# Designing a nanobody against a Rhizobium meliloti ester cyclase

The starting design is a 116-residue nanobody modelled against an ester cyclase from Rhizobium meliloti, with all three CDRs and part of the framework touching the target. None of these binders has been made or assayed, so every structure and binding effect here is a prediction.

Target (possibly a single domain of the protein): MSADAAKAVIRRFYTELFRDLASAEECISPDYVDHNNADAGHGPNVLRSHVAALLHTFPDFTIEIEDILAEGDRVVTRVSGRGTHAGTWMQIEPTGSVIHVKGINIDRVSNGRIVEH

Starting nanobody: QVQLQESGGGLVQAGGSLRLSCAASGNSISLYDLGWYRQAPGKEREFVAGIRWVIAMYADSVKGRFTISRDNAKNTVYLQMNSLKPEDTAVYYCAAARIGKTRLYWGQGTQVTVSS

Here is the predicted structure of the unmutated complex.
């Protein structure tokens, strides 16, 4: 798979993640593994649980790709996110505060799907 | 079930800094929202800071002075406390809630005393 094709998979994933989870899940292999979270299981069920929890707390959460690079089958993505605290979290009632986050992700893509994070 | 153990408390002069650590065992902290609460004598336990993934939130009284962070490889969450004030004197508790659940698990607490 070309670097451009791998980047396209990752762009679709982050574009859809908080907008259309079913579309984002199509980008994830059934065999997807996050090795740092061995207890979390496999595939898109881990993702679904985490996105649901995030959107419960920050219903308007969005993410943007700031930079995207590829080498071989690995894609590095720099992202930024924003949301408003509008749901209860750790027994804290909604505050209305706006949060901003930044992150760098490294993903491996195989056969048109994300297989490793 | 996760088990939590705080460390790093102590006596510090106003304007000083301390770093609290909360070591987790029994489960990976990646499965949890993590936070710090504090309780001063005669007061109710109050939220200080919390973190989910890389998203951090803070009580207004500590914004700009305290920073929560996590190290998943060490299964540890931290609270960096700068520009400490006597009002920050309290027992600080680490707390965890499994993502998607409401139950909080608590550490034993660590005393922070800020003298003028």

Numbering is sequential along each chain and follows no antibody scheme. In CDR1, binder S30 hydrogen-bonds to target N37, and binder D33 to target W89. In CDR2, binder R52 hydrogen-bonds to target T57 and the A53 backbone, while binder W53, V54, I55 and M57 lie against a largely nonpolar surface that includes target H50, F58, I99 and V101. CDR3 meets target Q91, and the framework's Y37 and F47 meet target M90 and I92.

Each candidate is built on the running best and compared with it. Substitutions always refer to the binder.

## Around the three CDRs

The first candidate, A97→M in CDR3, comes out level with the start in the prediction. Alanine only grazes target M90, whereas methionine reaches far enough to pack against it, and binder I55 also picks up target L54. The added nonpolar contact brings no clear advantage, so the substitution is not kept.

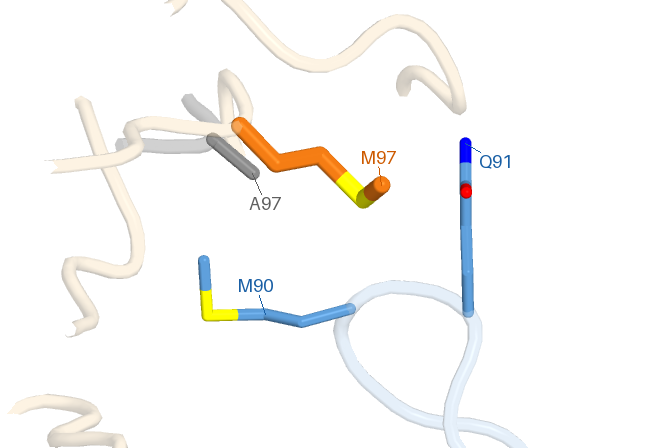
A97→M beside target M90 and Q91, with the old side chain in gray, the new one in orange and target residues in blue. Dashes in these pictures mark polar contacts in a single prediction; a bond that most other predictions lack is treated as absent in the text.

W53→N in CDR2 leaves the predicted binding about the same. Tryptophan rests on target H50, while the small, polar asparagine finds no lasting partner. Binder I99 now packs on H50, which may make up for the missing ring. The starting design remains the running best.

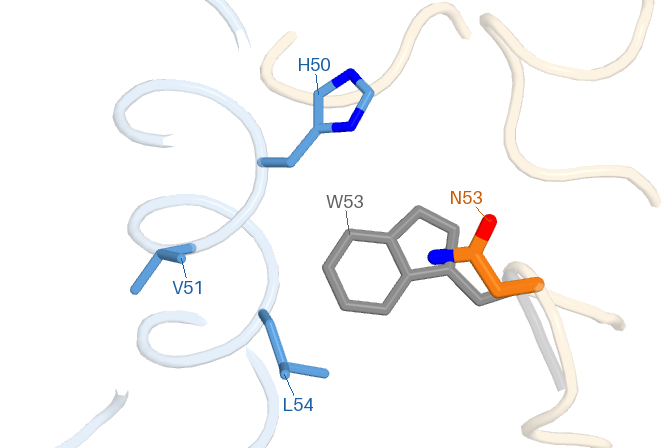
W53→N with target H50, V51 and L54.

With N27→T in CDR1, the model again sees little difference. Neither side chain holds a contact with the target, as fits a position outside the interface. Elsewhere, binder I55 trades target I99 for L54, and binder M57 takes up target I99. N27 stays.

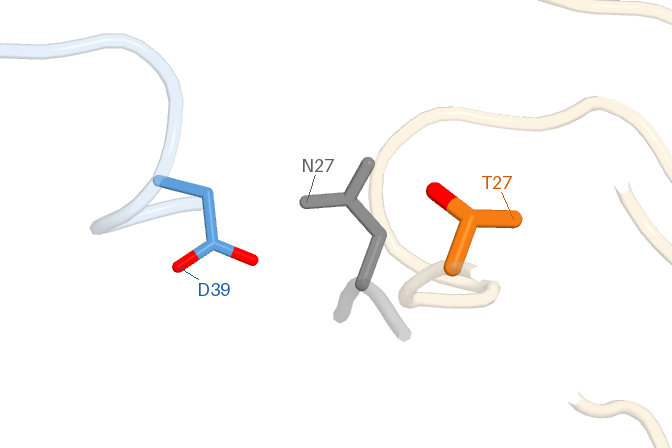
N27→T with target D39.

S30→N, also in CDR1, is about as likely to bind as the start, by the model. Asparagine still packs on target N37 but lacks serine's hydrogen bond to it, and binder W53 gains a contact with target L54. That hydrogen bond appears dispensable here, though nothing is gained by replacing the serine.

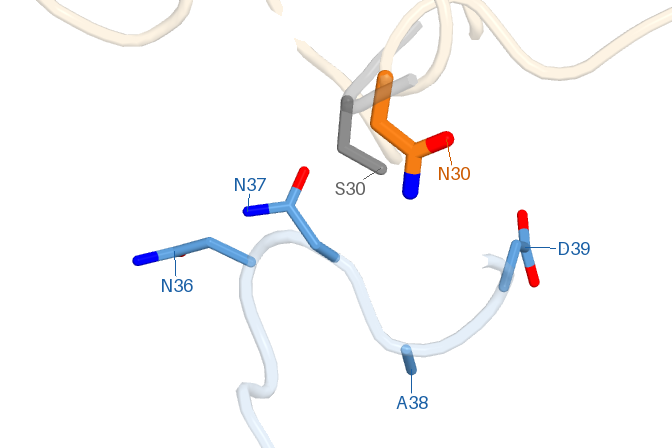
S30→N with target N36, N37, A38 and D39.

A56→L in CDR2 ends in another predicted tie and is set aside. Alanine brushes target I99, and leucine makes no consistent contact despite its length, so it probably points away. Binder W53 and I55 gain contacts with target L54, and binder I99 with target H50, without shifting the result.

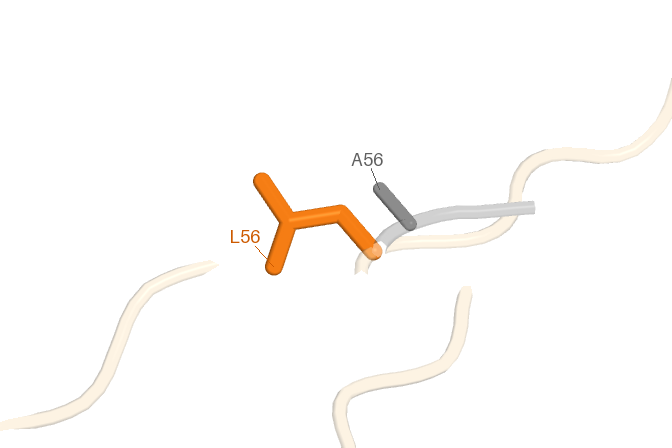
A56→L, with no target residue near enough to be drawn.

## CDR1 and its neighbours

S28→T/G35→S, both in CDR1, comes out behind in the prediction. In the start, binder S28 lightly touches target D39 and binder G35 lightly touches target M90. The candidate has no reliable pose, so there are no new contacts to read. Adding a side chain at the glycine could crowd its surroundings, but the two substitutions cannot be separated.

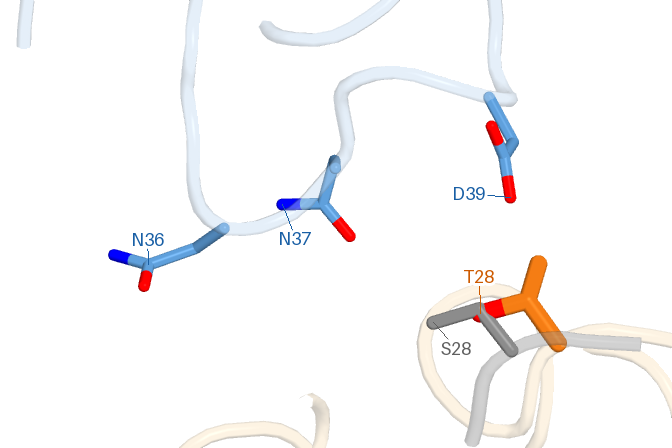
S28→T with target N36, N37 and D39.

Pairing CDR1 with CDR3, D33→V/I99→Y is less likely to bind, by the model. Binder D33 hydrogen-bonds to target W89 and packs on W89 and M90, while binder I99 only skims target H50 and A53. Valine cannot make that side-chain bond and tyrosine needs extra room. Either could explain why the model cannot place this candidate with confidence.

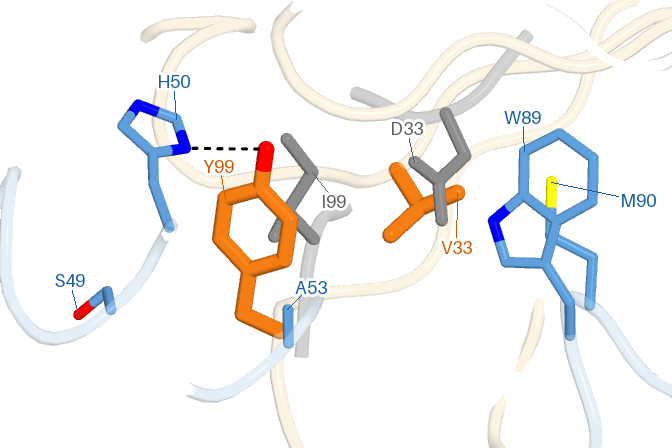
D33→V/I99→Y with target S49, H50, A53, W89 and M90.

D33→Y/V54→W, in CDR1 and CDR2, also trails the start in the prediction. Large rings replace both the aspartate beside target W89 and the valine resting on target V101. No convincing pose emerges. Crowding or the loss of aspartate's hydrogen bond could be responsible, and the pair does not reveal which position matters. The start is still the running best.

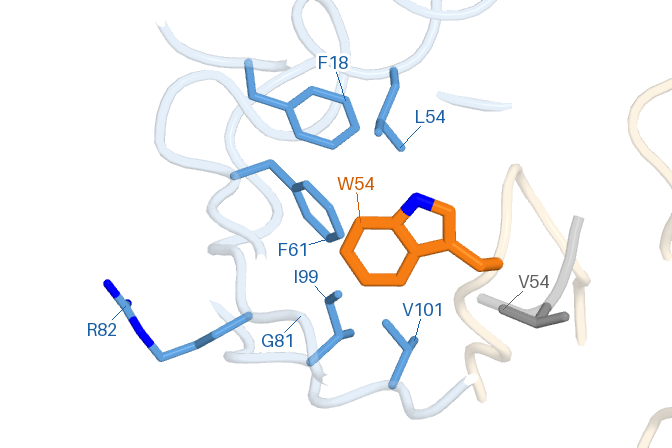
V54→W laid onto the earlier design's pose, with target residues including F18, L54, F61, I99 and V101.

## The nonpolar patch and the W89 loop

I55→V in CDR2 comes out ahead in the prediction and becomes the running best. Isoleucine packs on target F58, I99 and V101. Valine, one carbon smaller, keeps all three and adds target L54 and F61. Binder R52 also gains target L54, binder W53 reaches target F18, and the backbone of binder S30 hydrogen-bonds to target H50.

A smaller residue touching more of the target suggests that the loop now sits more snugly. Valine keeps the branched, nonpolar character this patch suits, with less bulk to accommodate.

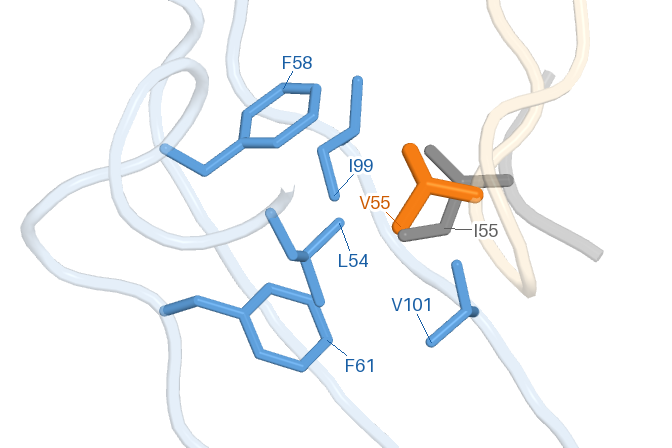
I55→V with target L54, F58, F61, I99 and V101.

On that new background, M57→I in CDR2 falls far behind in the prediction. Methionine lies against target F58, H85 and W89, and with isoleucine the model finds no dependable pose. Both are hydrophobic, so shape is the likely issue: a long, flexible chain can fit among rings where one branched next to the backbone may not. M57 stays.

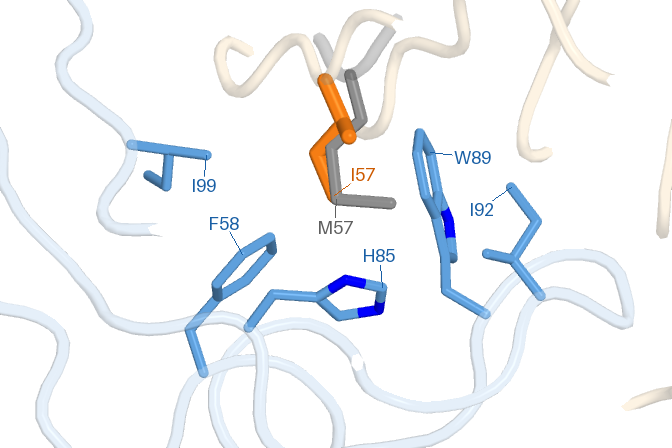
M57→I with target F58, H85, W89, I92 and I99.

D33→V by itself is far less likely to bind than the running best, by the model. Aspartate's hydrogen bond to target W89 and its packing on W89 and M90 give way to an uncertain pose. This CDR1 position seems to need a polar partner for the tryptophan, despite its greasy neighbours. The substitution may also have been enough to account for the earlier D33→V/I99→Y result.

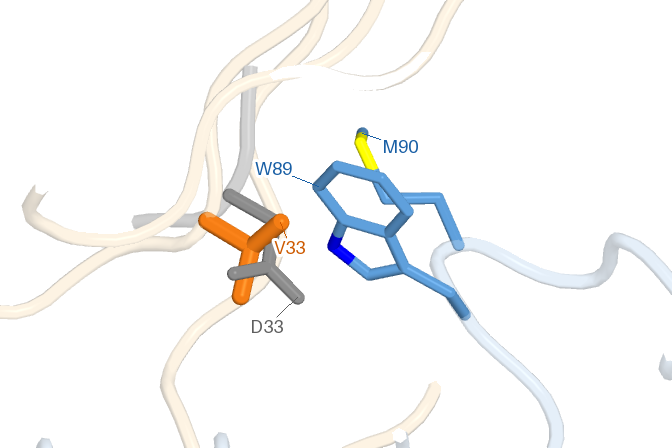
D33→V with target W89 and M90.

The prediction puts V54→F/A97→M far ahead, and both substitutions enter the running best. In CDR2, V54 by now hardly reaches target V101, whereas phenylalanine packs on target F18, L54, F61 and V101. Its ring plausibly fills nonpolar space that valine leaves empty.

In CDR3, methionine turns a glancing contact with target M90 into packing on M90 and Q91, and binder I99 gains target A53. The earlier tie for A97→M points toward the phenylalanine, although that comparison used a different background.

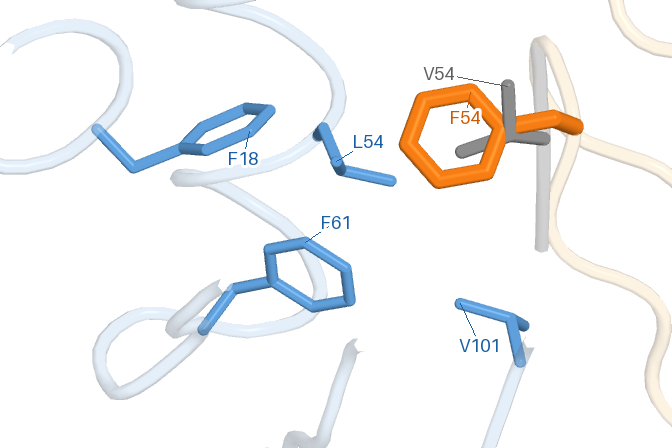
V54→F with target F18, L54, F61 and V101.

D33→N comes out behind this running best in the prediction and is dropped. Asparagine keeps the hydrogen bond to target W89 and the contact with M90, but no longer packs on W89. Binder S28 also loses target D39, binder R52 loses target L54, and the S30 backbone loses its bond to target H50. Hydrogen bonding alone seems insufficient: aspartate's charged group may be a better acceptor, or may hold the surrounding loops in place.

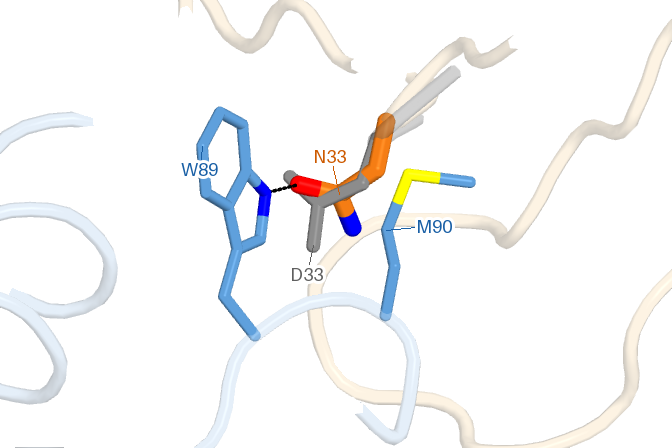
D33→N with target W89 and M90.

Reverting CDR3 with M97→A makes no real difference to the predicted binding. The packing on target M90 and Q91 disappears, while binder I99 gains target S49. Since this candidate keeps F54 and holds its ground, V54→F appears to account for the pair's large gain. The running best is unchanged and retains M97.

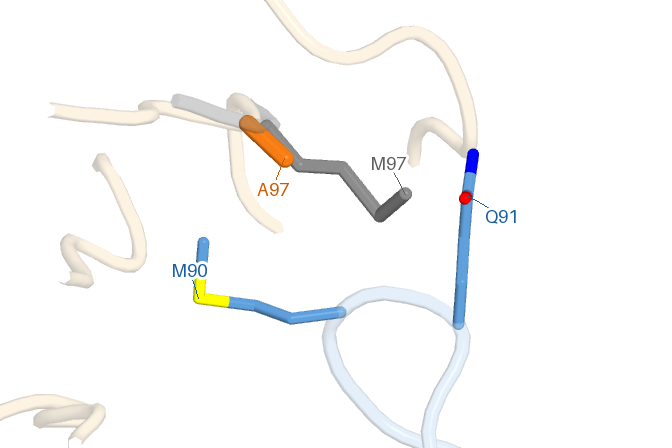
M97→A with target M90 and Q91.

## CDR contacts along the target's helices and loops

D33→F/T102→H lands far behind in the prediction. The candidate replaces the CDR1 aspartate bonded to target W89, along with a CDR3 threonine that now just grazes target Q91, and its pose is unresolved. Phenylalanine has no side-chain acceptor, so the result fits the other substitutions at position 33, but the histidine may contribute too.

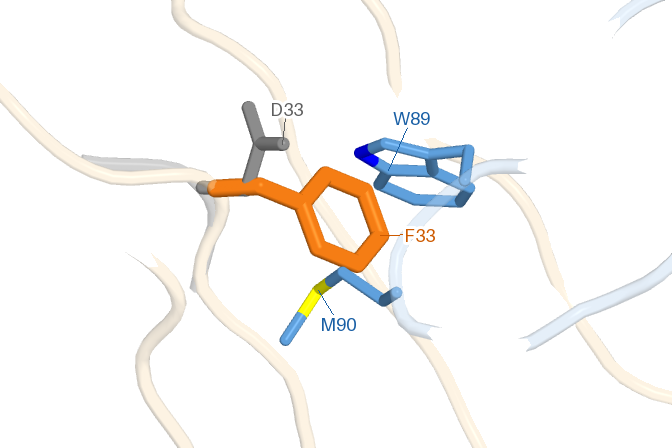
D33→F laid onto the earlier design's pose, with target W89 and M90.

By the model, L31→M/G50→D is much less likely to bind. In the running best, CDR1's L31 packs on target A40 and H50, and CDR2's G50 sits at the edge of contact with target W89. The candidate yields no trustworthy pose. A charged side chain may be hard to fit where glycine has none, although the methionine cannot be ruled out. Neither is kept.

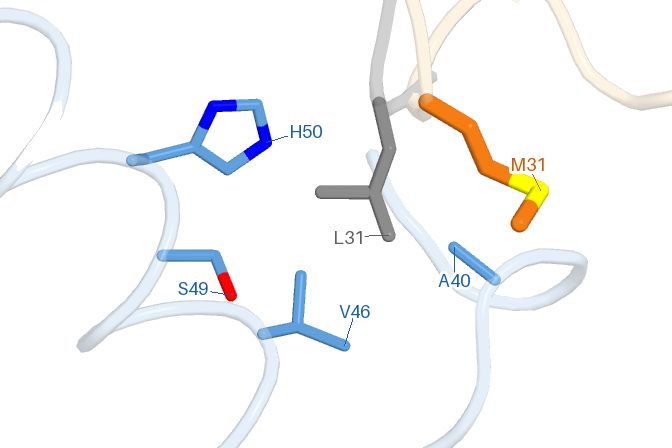
L31→M laid onto the earlier design's pose, with target A40, V46, S49 and H50.

R52→Q in CDR2 moves ahead in the prediction and takes over as the running best. Glutamine preserves arginine's hydrogen bonds to target T57 and the A53 backbone, and its packing on target L54 and W89. It gives up packing on A53 but adds a hydrogen bond to W89. Meanwhile, binder I99 shifts from target A53 to S49 and H50, and binder L104 gains target M90.

These partners are uncharged. A shorter, neutral amide that both donates and accepts hydrogen bonds probably suits them better than arginine's positive charge.

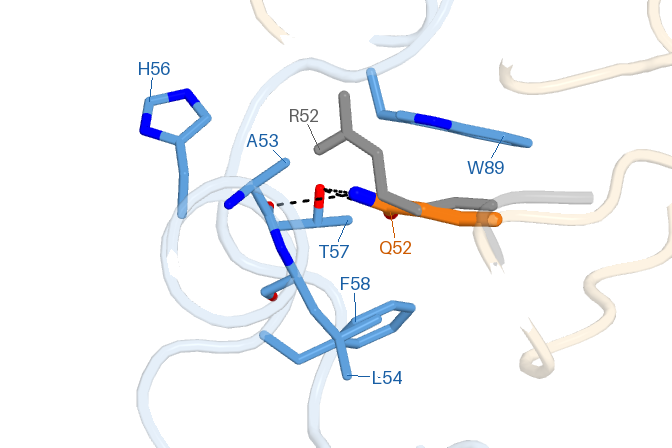
R52→Q with target A53, L54, H56, T57, F58 and W89.

L31→F in CDR1 comes out roughly even in the prediction. Leucine at this point only brushes target A40, and phenylalanine makes similarly faint contact with target D39 and V46. The ring seems to find no pocket at this edge of the interface, so L31 stays.

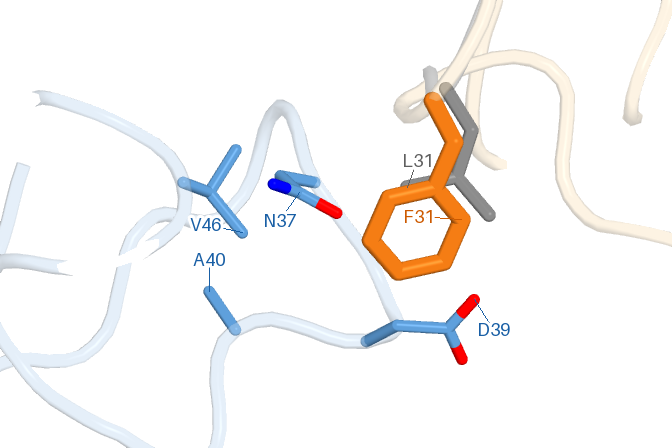
L31→F with target N37, D39, A40 and V46.

## The complete interface

The best design overall carries R52→Q/V54→F/I55→V/A97→M. It comes out far ahead of the start in the prediction, with a confidently modelled interface.

Final nanobody: QVQLQESGGGLVQAGGSLRLSCAASGNSISLYDLGWYRQAPGKEREFVAGIQWFVAMYADSVKGRFTISRDNAKNTVYLQMNSLKPEDTAVYYCAAMRIGKTRLYWGQGTQVTVSS

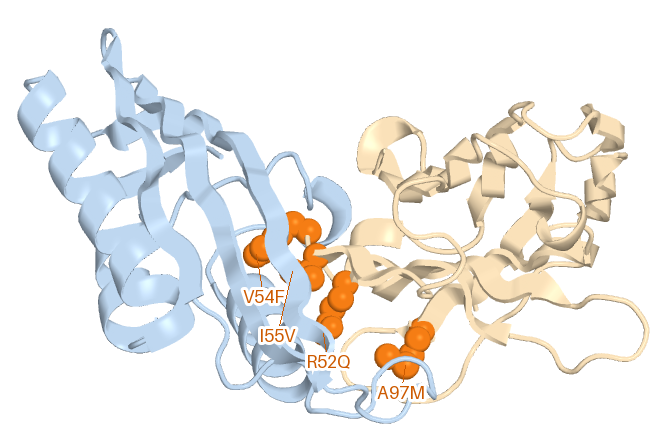
The final complex, with the target in pale blue, the binder in pale orange and side chains that differ from the start as orange spheres.

The predictions favor a closely fitted, nonpolar CDR2 against target F18, L54, F58, F61, I99 and V101. That means phenylalanine at binder 54, compact valine at 55 and flexible methionine at 57, which bridges to target W89. Binder W53 ends up against target F18, L47, H50 and V51, though its value in that final setting is untested.

Around target W89, they favor particular polar groups: aspartate at binder 33, and glutamine at 52, which also bonds to target T57 and the A53 backbone. The framework supports this region, with binder Y37 bonded to the target M90 backbone and binder F47 packed on target W89 and I92.

Binder positions 27, 30, 31, 56 and 97 tolerate the single substitutions tried, with no clear predicted benefit. The main things to avoid are isoleucine at 57 and replacing D33, even with asparagine. Side chains at binder G35 and G50 and tryptophan at 54 also call for caution, though each was tried only as part of a pair.